# Reshaping a nanobody against a ferredoxin domain

The surface that this nanobody covered was a short helix and its flanking loops, with an exposed tryptophan, a nearby aspartate and the edge of a second helix. It belonged to a 4Fe-4S ferredoxin-type domain-containing protein from Chloroflexota. Nothing here was measured: both the structures and the effects on binding were computed.

The target: MTSIVRGIYQINVYKELCKACGLCVAWCPQDVLAADAEGYPITPHLAQCINCKLCERHCPDFAIEVIPPEVEVADVQSILHAR

The starting nanobody: QVQLQESGGGLVQAGGSLRLSCAGSGRTSSLSAMAWFRQAPGKEREFVSSIRLRRGSTVYRDSVKGRFTIARDNAANAVYLQMNSLKPEDTAVYYCAALDDYGYQTYWGQGTQVTVSS

Numbering ran sequentially along each chain, without an antibody scheme. At the outset, the binder's framework lay against target Lys19 through Ala26 and Ala35 through Ala37. CDR1 and CDR3 surrounded target Trp27, CDR2 reached Pro29 and Asp31, and CDR3 also met Arg57 and His58. Each variant was compared with the parent sequence, the best design up to that point.

## S50W/A98F/Y104F

S50W/A98F/Y104F appeared highly detrimental to predicted binding. In the parent, CDR2's Ser50 had rested on target Ala26, while CDR3's Ala98 grazed Trp27 and Tyr104 lay against Arg57. The variant could not be placed reliably. The added rings may have crowded the interface, but no single replacement could be blamed.

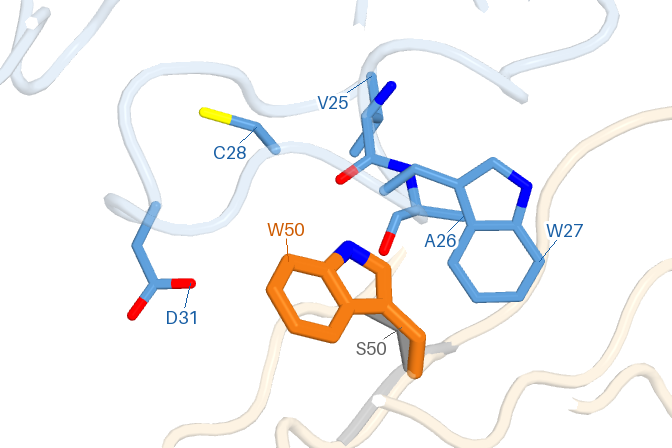
S50W on the parent's pose near target Ala26 and Trp27, with the old side chain gray, the new one orange and target residues blue. Only one of the repeated predictions is pictured each time, with dashes for its possible hydrogen bonds; the text follows the consensus of the predictions, so the two can differ.

## S50G/S57G/Y102F

S50G/S57G/Y102F was likely a major setback, by the prediction. The CDR2 serines had met target Ala26 and hydrogen-bonded to Asp31, respectively, while CDR3's Tyr102 only brushed Leu54. No dependable pose emerged. The glycines removed those serine side chains and perhaps loosened the loop.

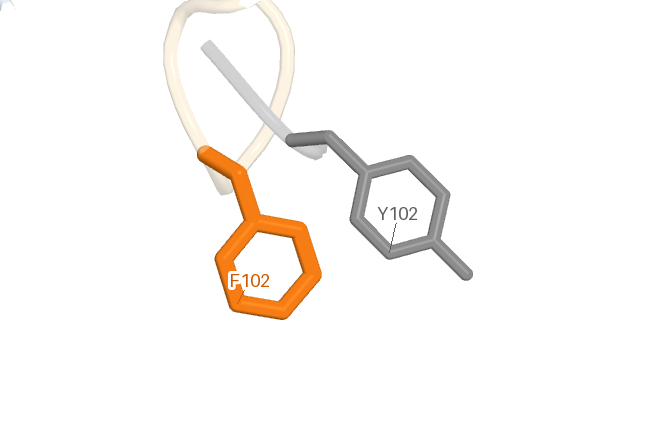
Y102F, with no target residue close enough to draw.

## S57D

The computed outcome of S57D for engagement of the target was a large loss. Binder Ser57 had hydrogen-bonded to target Asp31, and the variant had no trustworthy placement. Putting one carboxylate beside another plausibly turned attraction into repulsion.

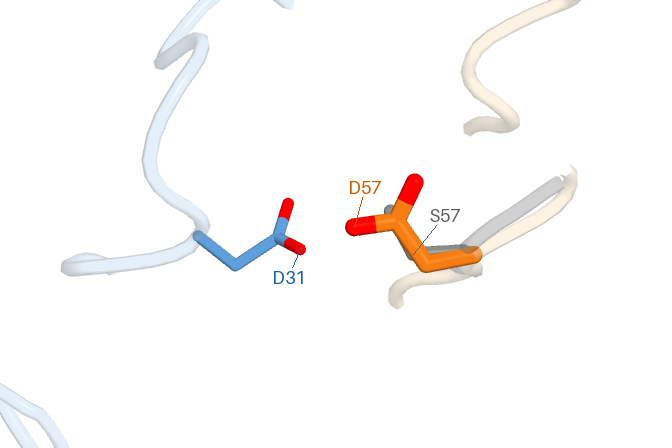
S57D on the parent's pose, beside target Asp31.

## R52L

Following R52L, the nanobody was predicted to bind much more weakly. Arg52 in CDR2 had leaned on target Pro29; with leucine, the binding pose became uncertain. A shorter, uncharged side chain probably suited this polar spot near Asp31 poorly.

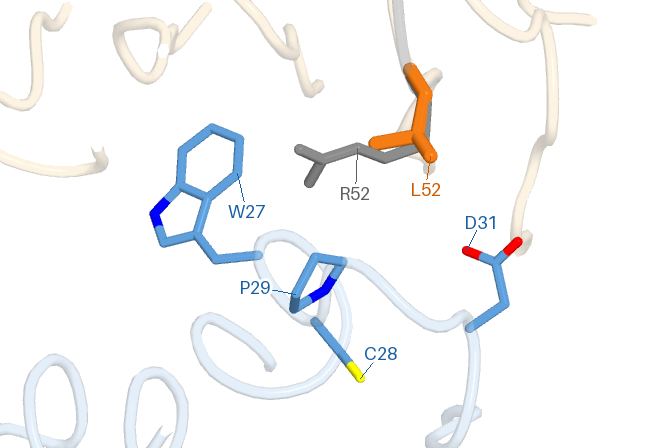
R52L on the parent's pose, near target Pro29 and Asp31.

## L99N

When L99N was assessed, the model had it outperforming the parent sequence. Like leucine, the asparagine in CDR3 lay against target Trp27, but its amide also hydrogen-bonded to His58. Meanwhile, binder Arg52 gained hydrogen bonds to the backbone of target Ala26 and Cys28, and a salt bridge with Asp31. Either site may have contributed. This variant became the parent.

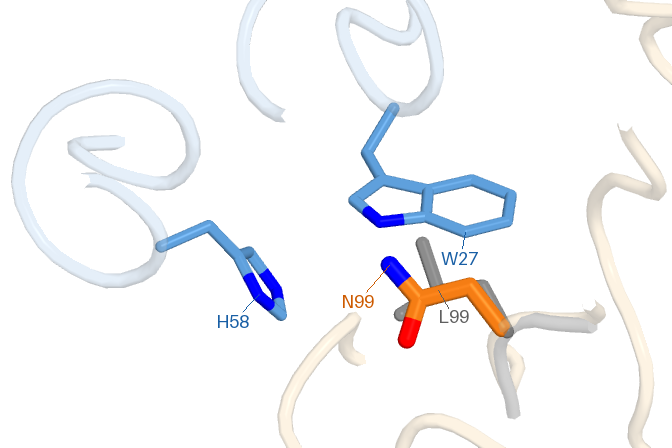
L99N with target Trp27 and His58.

## R52K

R52K appeared inconsequential for predicted binding. Lysine kept the salt bridge with target Asp31 and the hydrogen bond to the Cys28 backbone, but let go of Ala26 and Pro29. Retaining the charge seemed sufficient in this setting. The parent stayed, with its arginine.

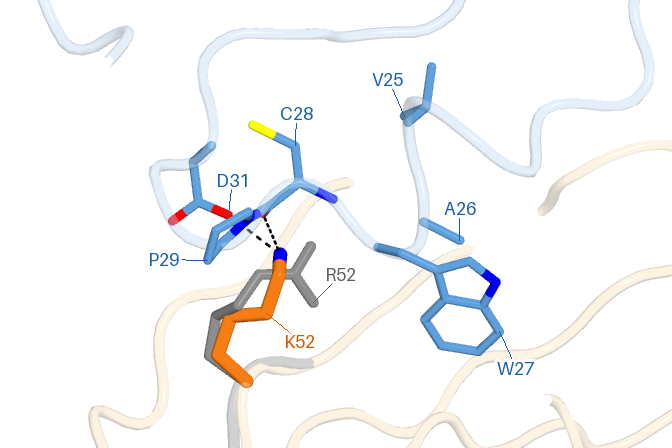
R52K among target Ala26, Cys28, Pro29 and Asp31.

## R55H/G103L/Y104W

R55H/G103L/Y104W was likely a setback in modelled binding. CDR2's Arg55 had bonded to the target's Pro29 backbone and paired with Asp31, and the backbone of CDR3's Gly103 had bonded to His58. Neither new residue held a steady contact, and binder Arg52 also lost its salt bridge. Trp104 covered target Leu54 and Arg57 without tyrosine's hydrogen bond to the latter. Extra packing apparently failed to repay the polar losses.

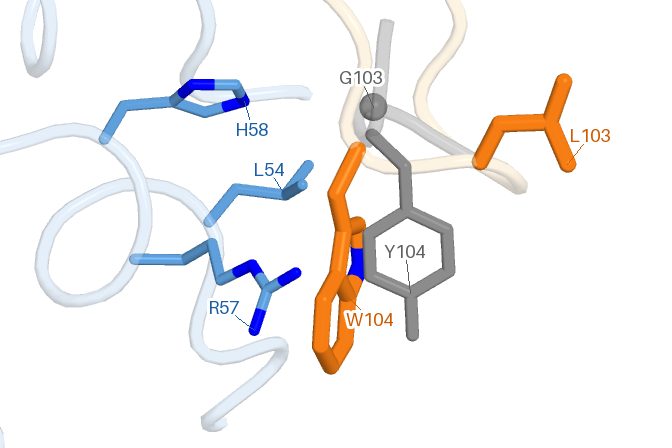
Y104W and G103L near target Leu54, Arg57 and His58.

## A35V/S57H/T106N

For A35V/S57H/T106N, the predicted outcome was a severe loss of engagement. Ala35 in CDR1 and Thr106 in CDR3 had sat against target Trp27, and Ser57 had bonded to Asp31. The variant found no reliable pose. Each replacement added bulk, so crowding was possible at any of these sites.

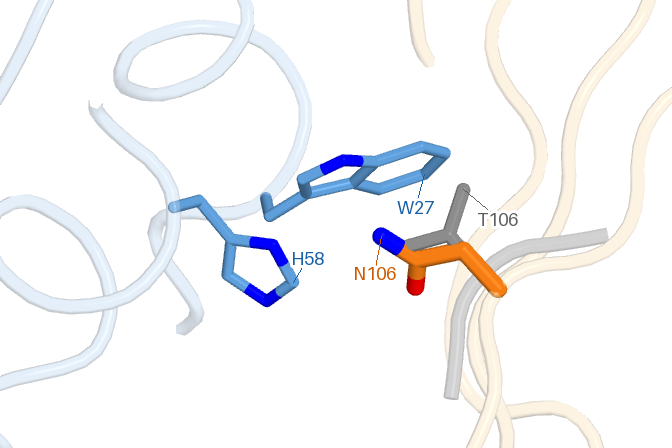
T106N on the parent's pose, near target Trp27 and His58.

## S50K

Following S50K, the nanobody was expected to bind more strongly. Binder Ser50 had touched only target Ala26, by packing and a bond to its backbone. Lysine kept both, added hydrogen bonds to the Val25 and Cys28 backbone, and formed a salt bridge with Asp31.

Binder Arg52 gave up its own bonds to that site, so lysine effectively took over. Carbonyls at the end of a helix carry partial negative charge, and with an aspartate nearby they probably made an excellent seat for an ammonium group. This variant became the parent.

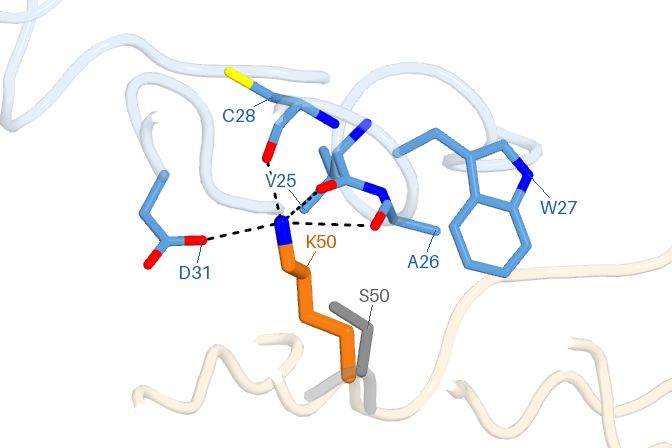
S50K with target Val25, Ala26, Cys28 and Asp31.

## R52K alongside Lys50

Assessed on this new parent, R52K fell far short of it in predicted binding. Arginine had only rested on target Pro29; lysine added a bond to its backbone and a salt bridge with Asp31, while binder Arg55 lost those same interactions. That exchange did not explain so large a drop. A replacement tolerated earlier had behaved differently beside a new neighbor.

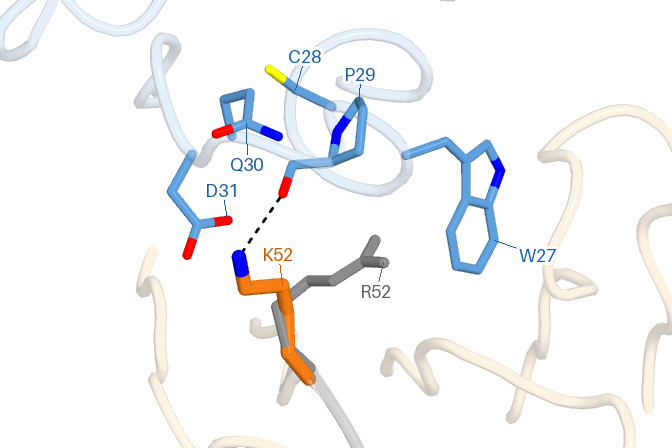
R52K near target Pro29 and Asp31.

## A33I

A33I appeared to make little difference to computed binding. In CDR1, isoleucine lay against target Trp27 as alanine had, and framework Phe37 now reached that ring too. Binder Arg52 took over the Pro29 and Asp31 bonds from Arg55. There seemed to be room for a larger hydrophobic group, but the parent was retained.

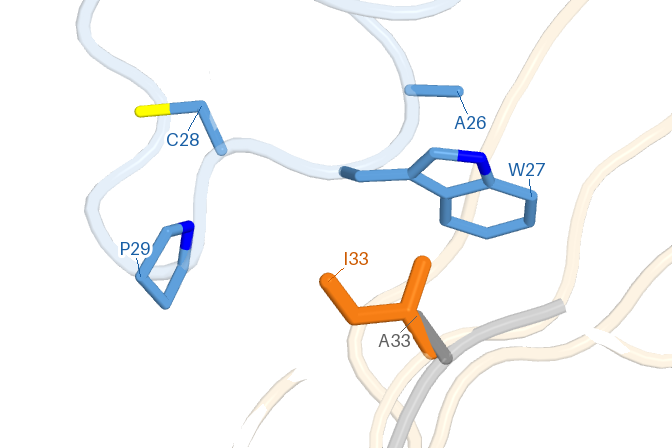
A33I beside target Trp27.

## Y104G

Y104G was likely a wash, according to the model. The binder lost this ring's packing on target Leu54 and Arg57, along with Gly103's bond to His58. However, binder Tyr102 came to rest on target Cys52 and Leu54, perhaps compensating. The parent was kept.

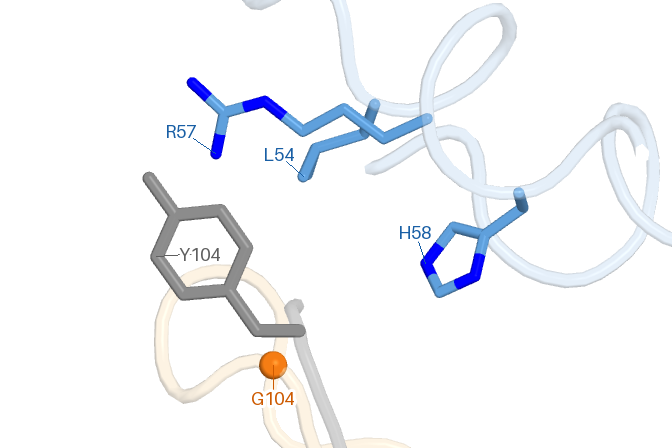
Y104G near target Leu54, Arg57 and His58.

## R52V

The modelled outcome of R52V was a large loss of engagement. Where arginine had lain against target Pro29, valine merely grazed Asp31. As with leucine, the result suggested that a short hydrophobic side chain served poorly here, even with binder Lys50 in place.

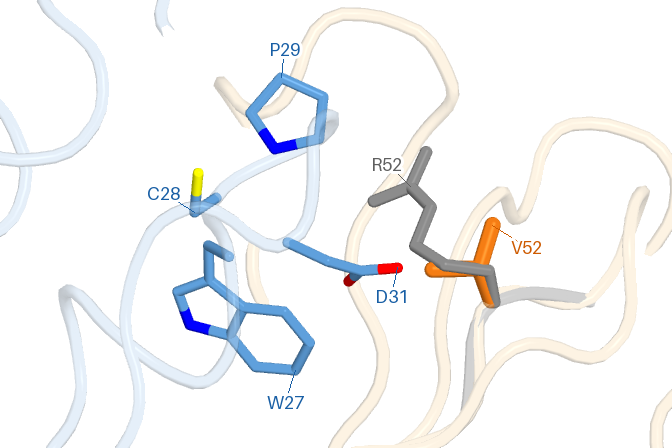
R52V near target Pro29 and Asp31.

## K50S/R52L/R55V

Following K50S/R52L/R55V, predicted binding was far weaker. The parent's basic CDR2 residues had together engaged the target's backbone around Ala26, along with Pro29 and Asp31. With all of them replaced, no credible pose remained, consistent with a need for positive charge over this patch.

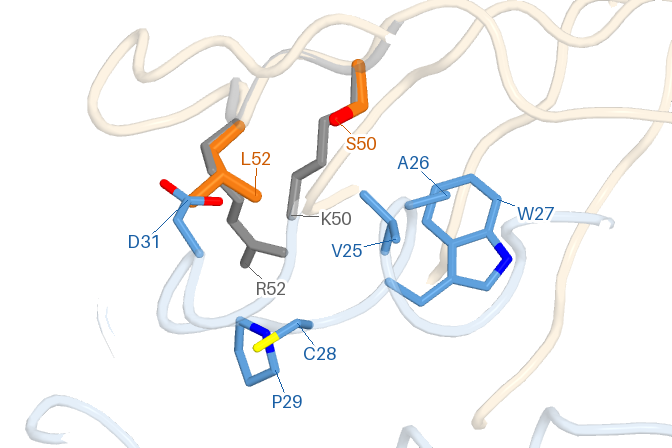
K50S and R52L on the parent's pose, near target Ala26, Pro29 and Asp31.

## N99D

On assessment, N99D was predicted to underperform the parent sequence. Aspartate kept the packing on target Trp27 and made a hydrogen bond to His58, which asparagine no longer showed in this parent. Elsewhere, framework Asp62 lost its backbone bond to target Ala35, and Tyr104 left target Leu54. Holding a negative charge against an aromatic ring may have cost more than the new bond returned.

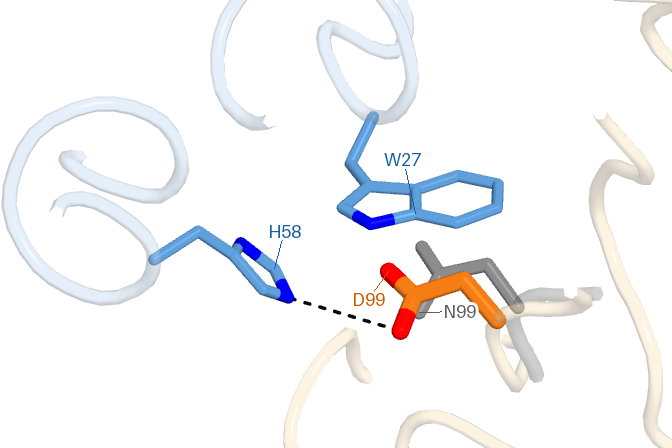
N99D with target Trp27 and His58.

## T106H

T106H appeared very damaging to computed binding. Binder Thr106 had fitted against target Trp27, and with histidine the complex could not be modelled dependably. The imidazole ring was probably too large for that space.

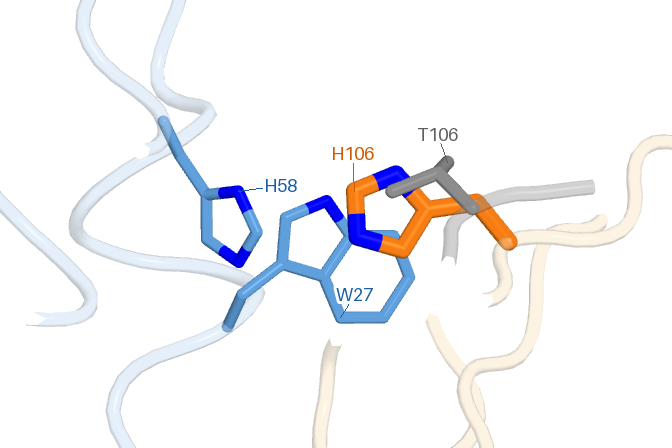
T106H on the parent's pose, near target Trp27 and His58.

## A33S/R55S/N99S

A33S/R55S/N99S was likely a large setback, the model indicated. Binder Ser33 only skimmed target Ala26 and Trp27, Ser55 lost arginine's hold on Pro29 and Asp31, and Ser99 still met Trp27. Thinner packing and reduced positive charge may both have mattered.

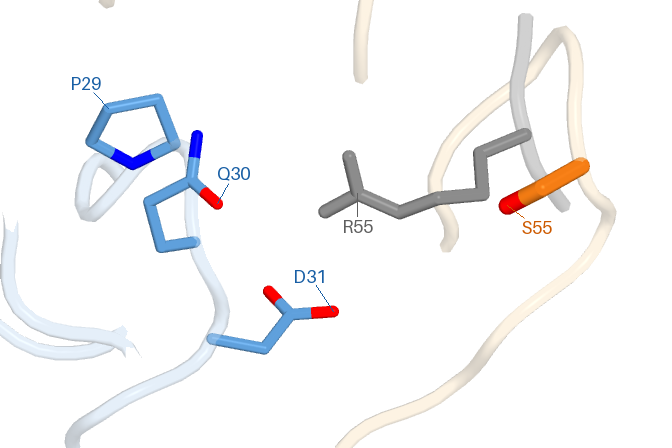
R55S near target Pro29 and Asp31.

## A33I/R52K/N99L

The predicted outcome of A33I/R52K/N99L for engagement was an improvement. Binder Ile33 and Leu99 lay against target Trp27, as their predecessors had. Lys52 traded arginine's packing on Pro29 for a bond to its backbone, and packed and paired with Asp31, while Arg55 released both.

Alone on this parent, A33I had been neutral and R52K much worse, and N99L undid an earlier gain. A more hydrophobic surround for Trp27 may have helped, but the contacts did not settle why the combination worked. It became the parent.

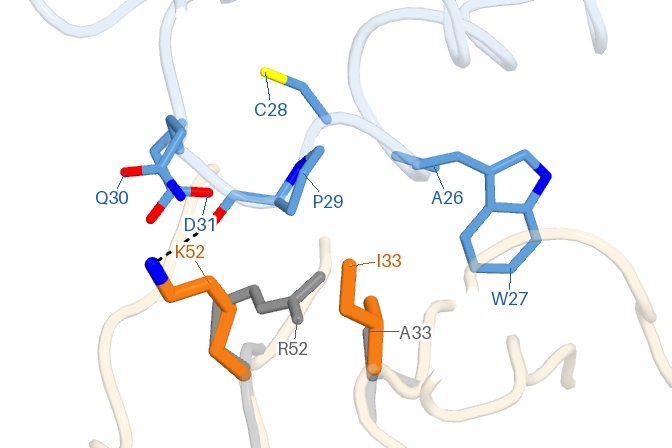
R52K and A33I near target Trp27, Pro29 and Asp31.

## K50Y/A97W/G103Y

Following K50Y/A97W/G103Y, the nanobody was expected to bind far more weakly. Binder Lys50 had anchored the target's backbone carbonyls and Asp31, Ala97 in CDR3 had touched Trp27, and Gly103 had bonded to His58. No convincing pose survived. Lost charge and bulky rings at small positions were both plausible causes.

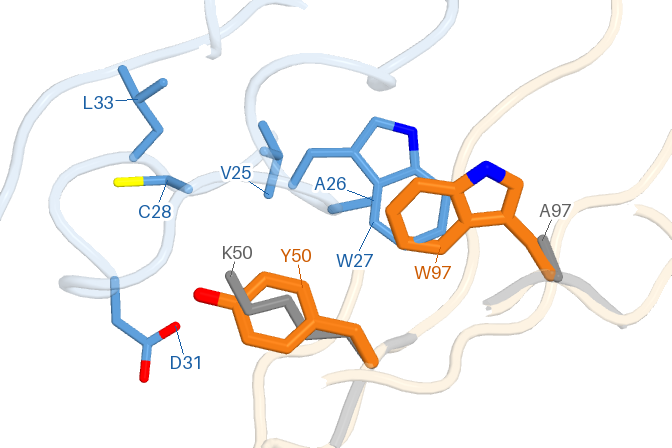
K50Y and A97W on the parent's pose, near target Ala26, Trp27 and Asp31.

## The resulting design and the target's preferences

The best design carried A33I/S50K/R52K, with position 99 back at its original leucine. Its predicted binding was far better than that of the start, and its interface was modelled with confidence.

Its sequence: QVQLQESGGGLVQAGGSLRLSCAGSGRTSSLSIMAWFRQAPGKEREFVSKIKLRRGSTVYRDSVKGRFTIARDNAANAVYLQMNSLKPEDTAVYYCAALDDYGYQTYWGQGTQVTVSS

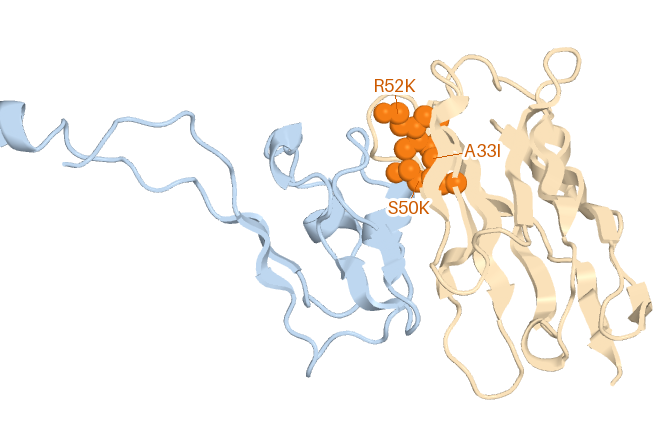
The whole final complex, target pale blue and binder pale orange, with side chains that differ from the start as orange spheres.

The predictions favored positive charge in CDR2, facing target Asp31 and the backbone from Val25 to Pro29. Lysine at binder position 50 was the clearest gain. Position 52 needed a long basic side chain, with lysine or arginine preferred according to context, and Ser57 supplied a small, neutral partner for Asp31.

Around target Trp27, they favored a close, uncharged fit: isoleucine or alanine at binder position 33, leucine or asparagine at 99 depending on the other residues, and the small Ala35, Ala97 and Thr106. Binder Tyr104 seemed dispensable. Framework Phe37, Glu44, Phe47, Arg61, Asp62 and Trp108 carried much of the remaining interface, though they were never varied.

What the predictions disfavored was acid at binder positions 57 or 99, short hydrophobic residues at 52, histidine at 106, and combinations that stripped charge from CDR2 or put large rings where small residues had fitted.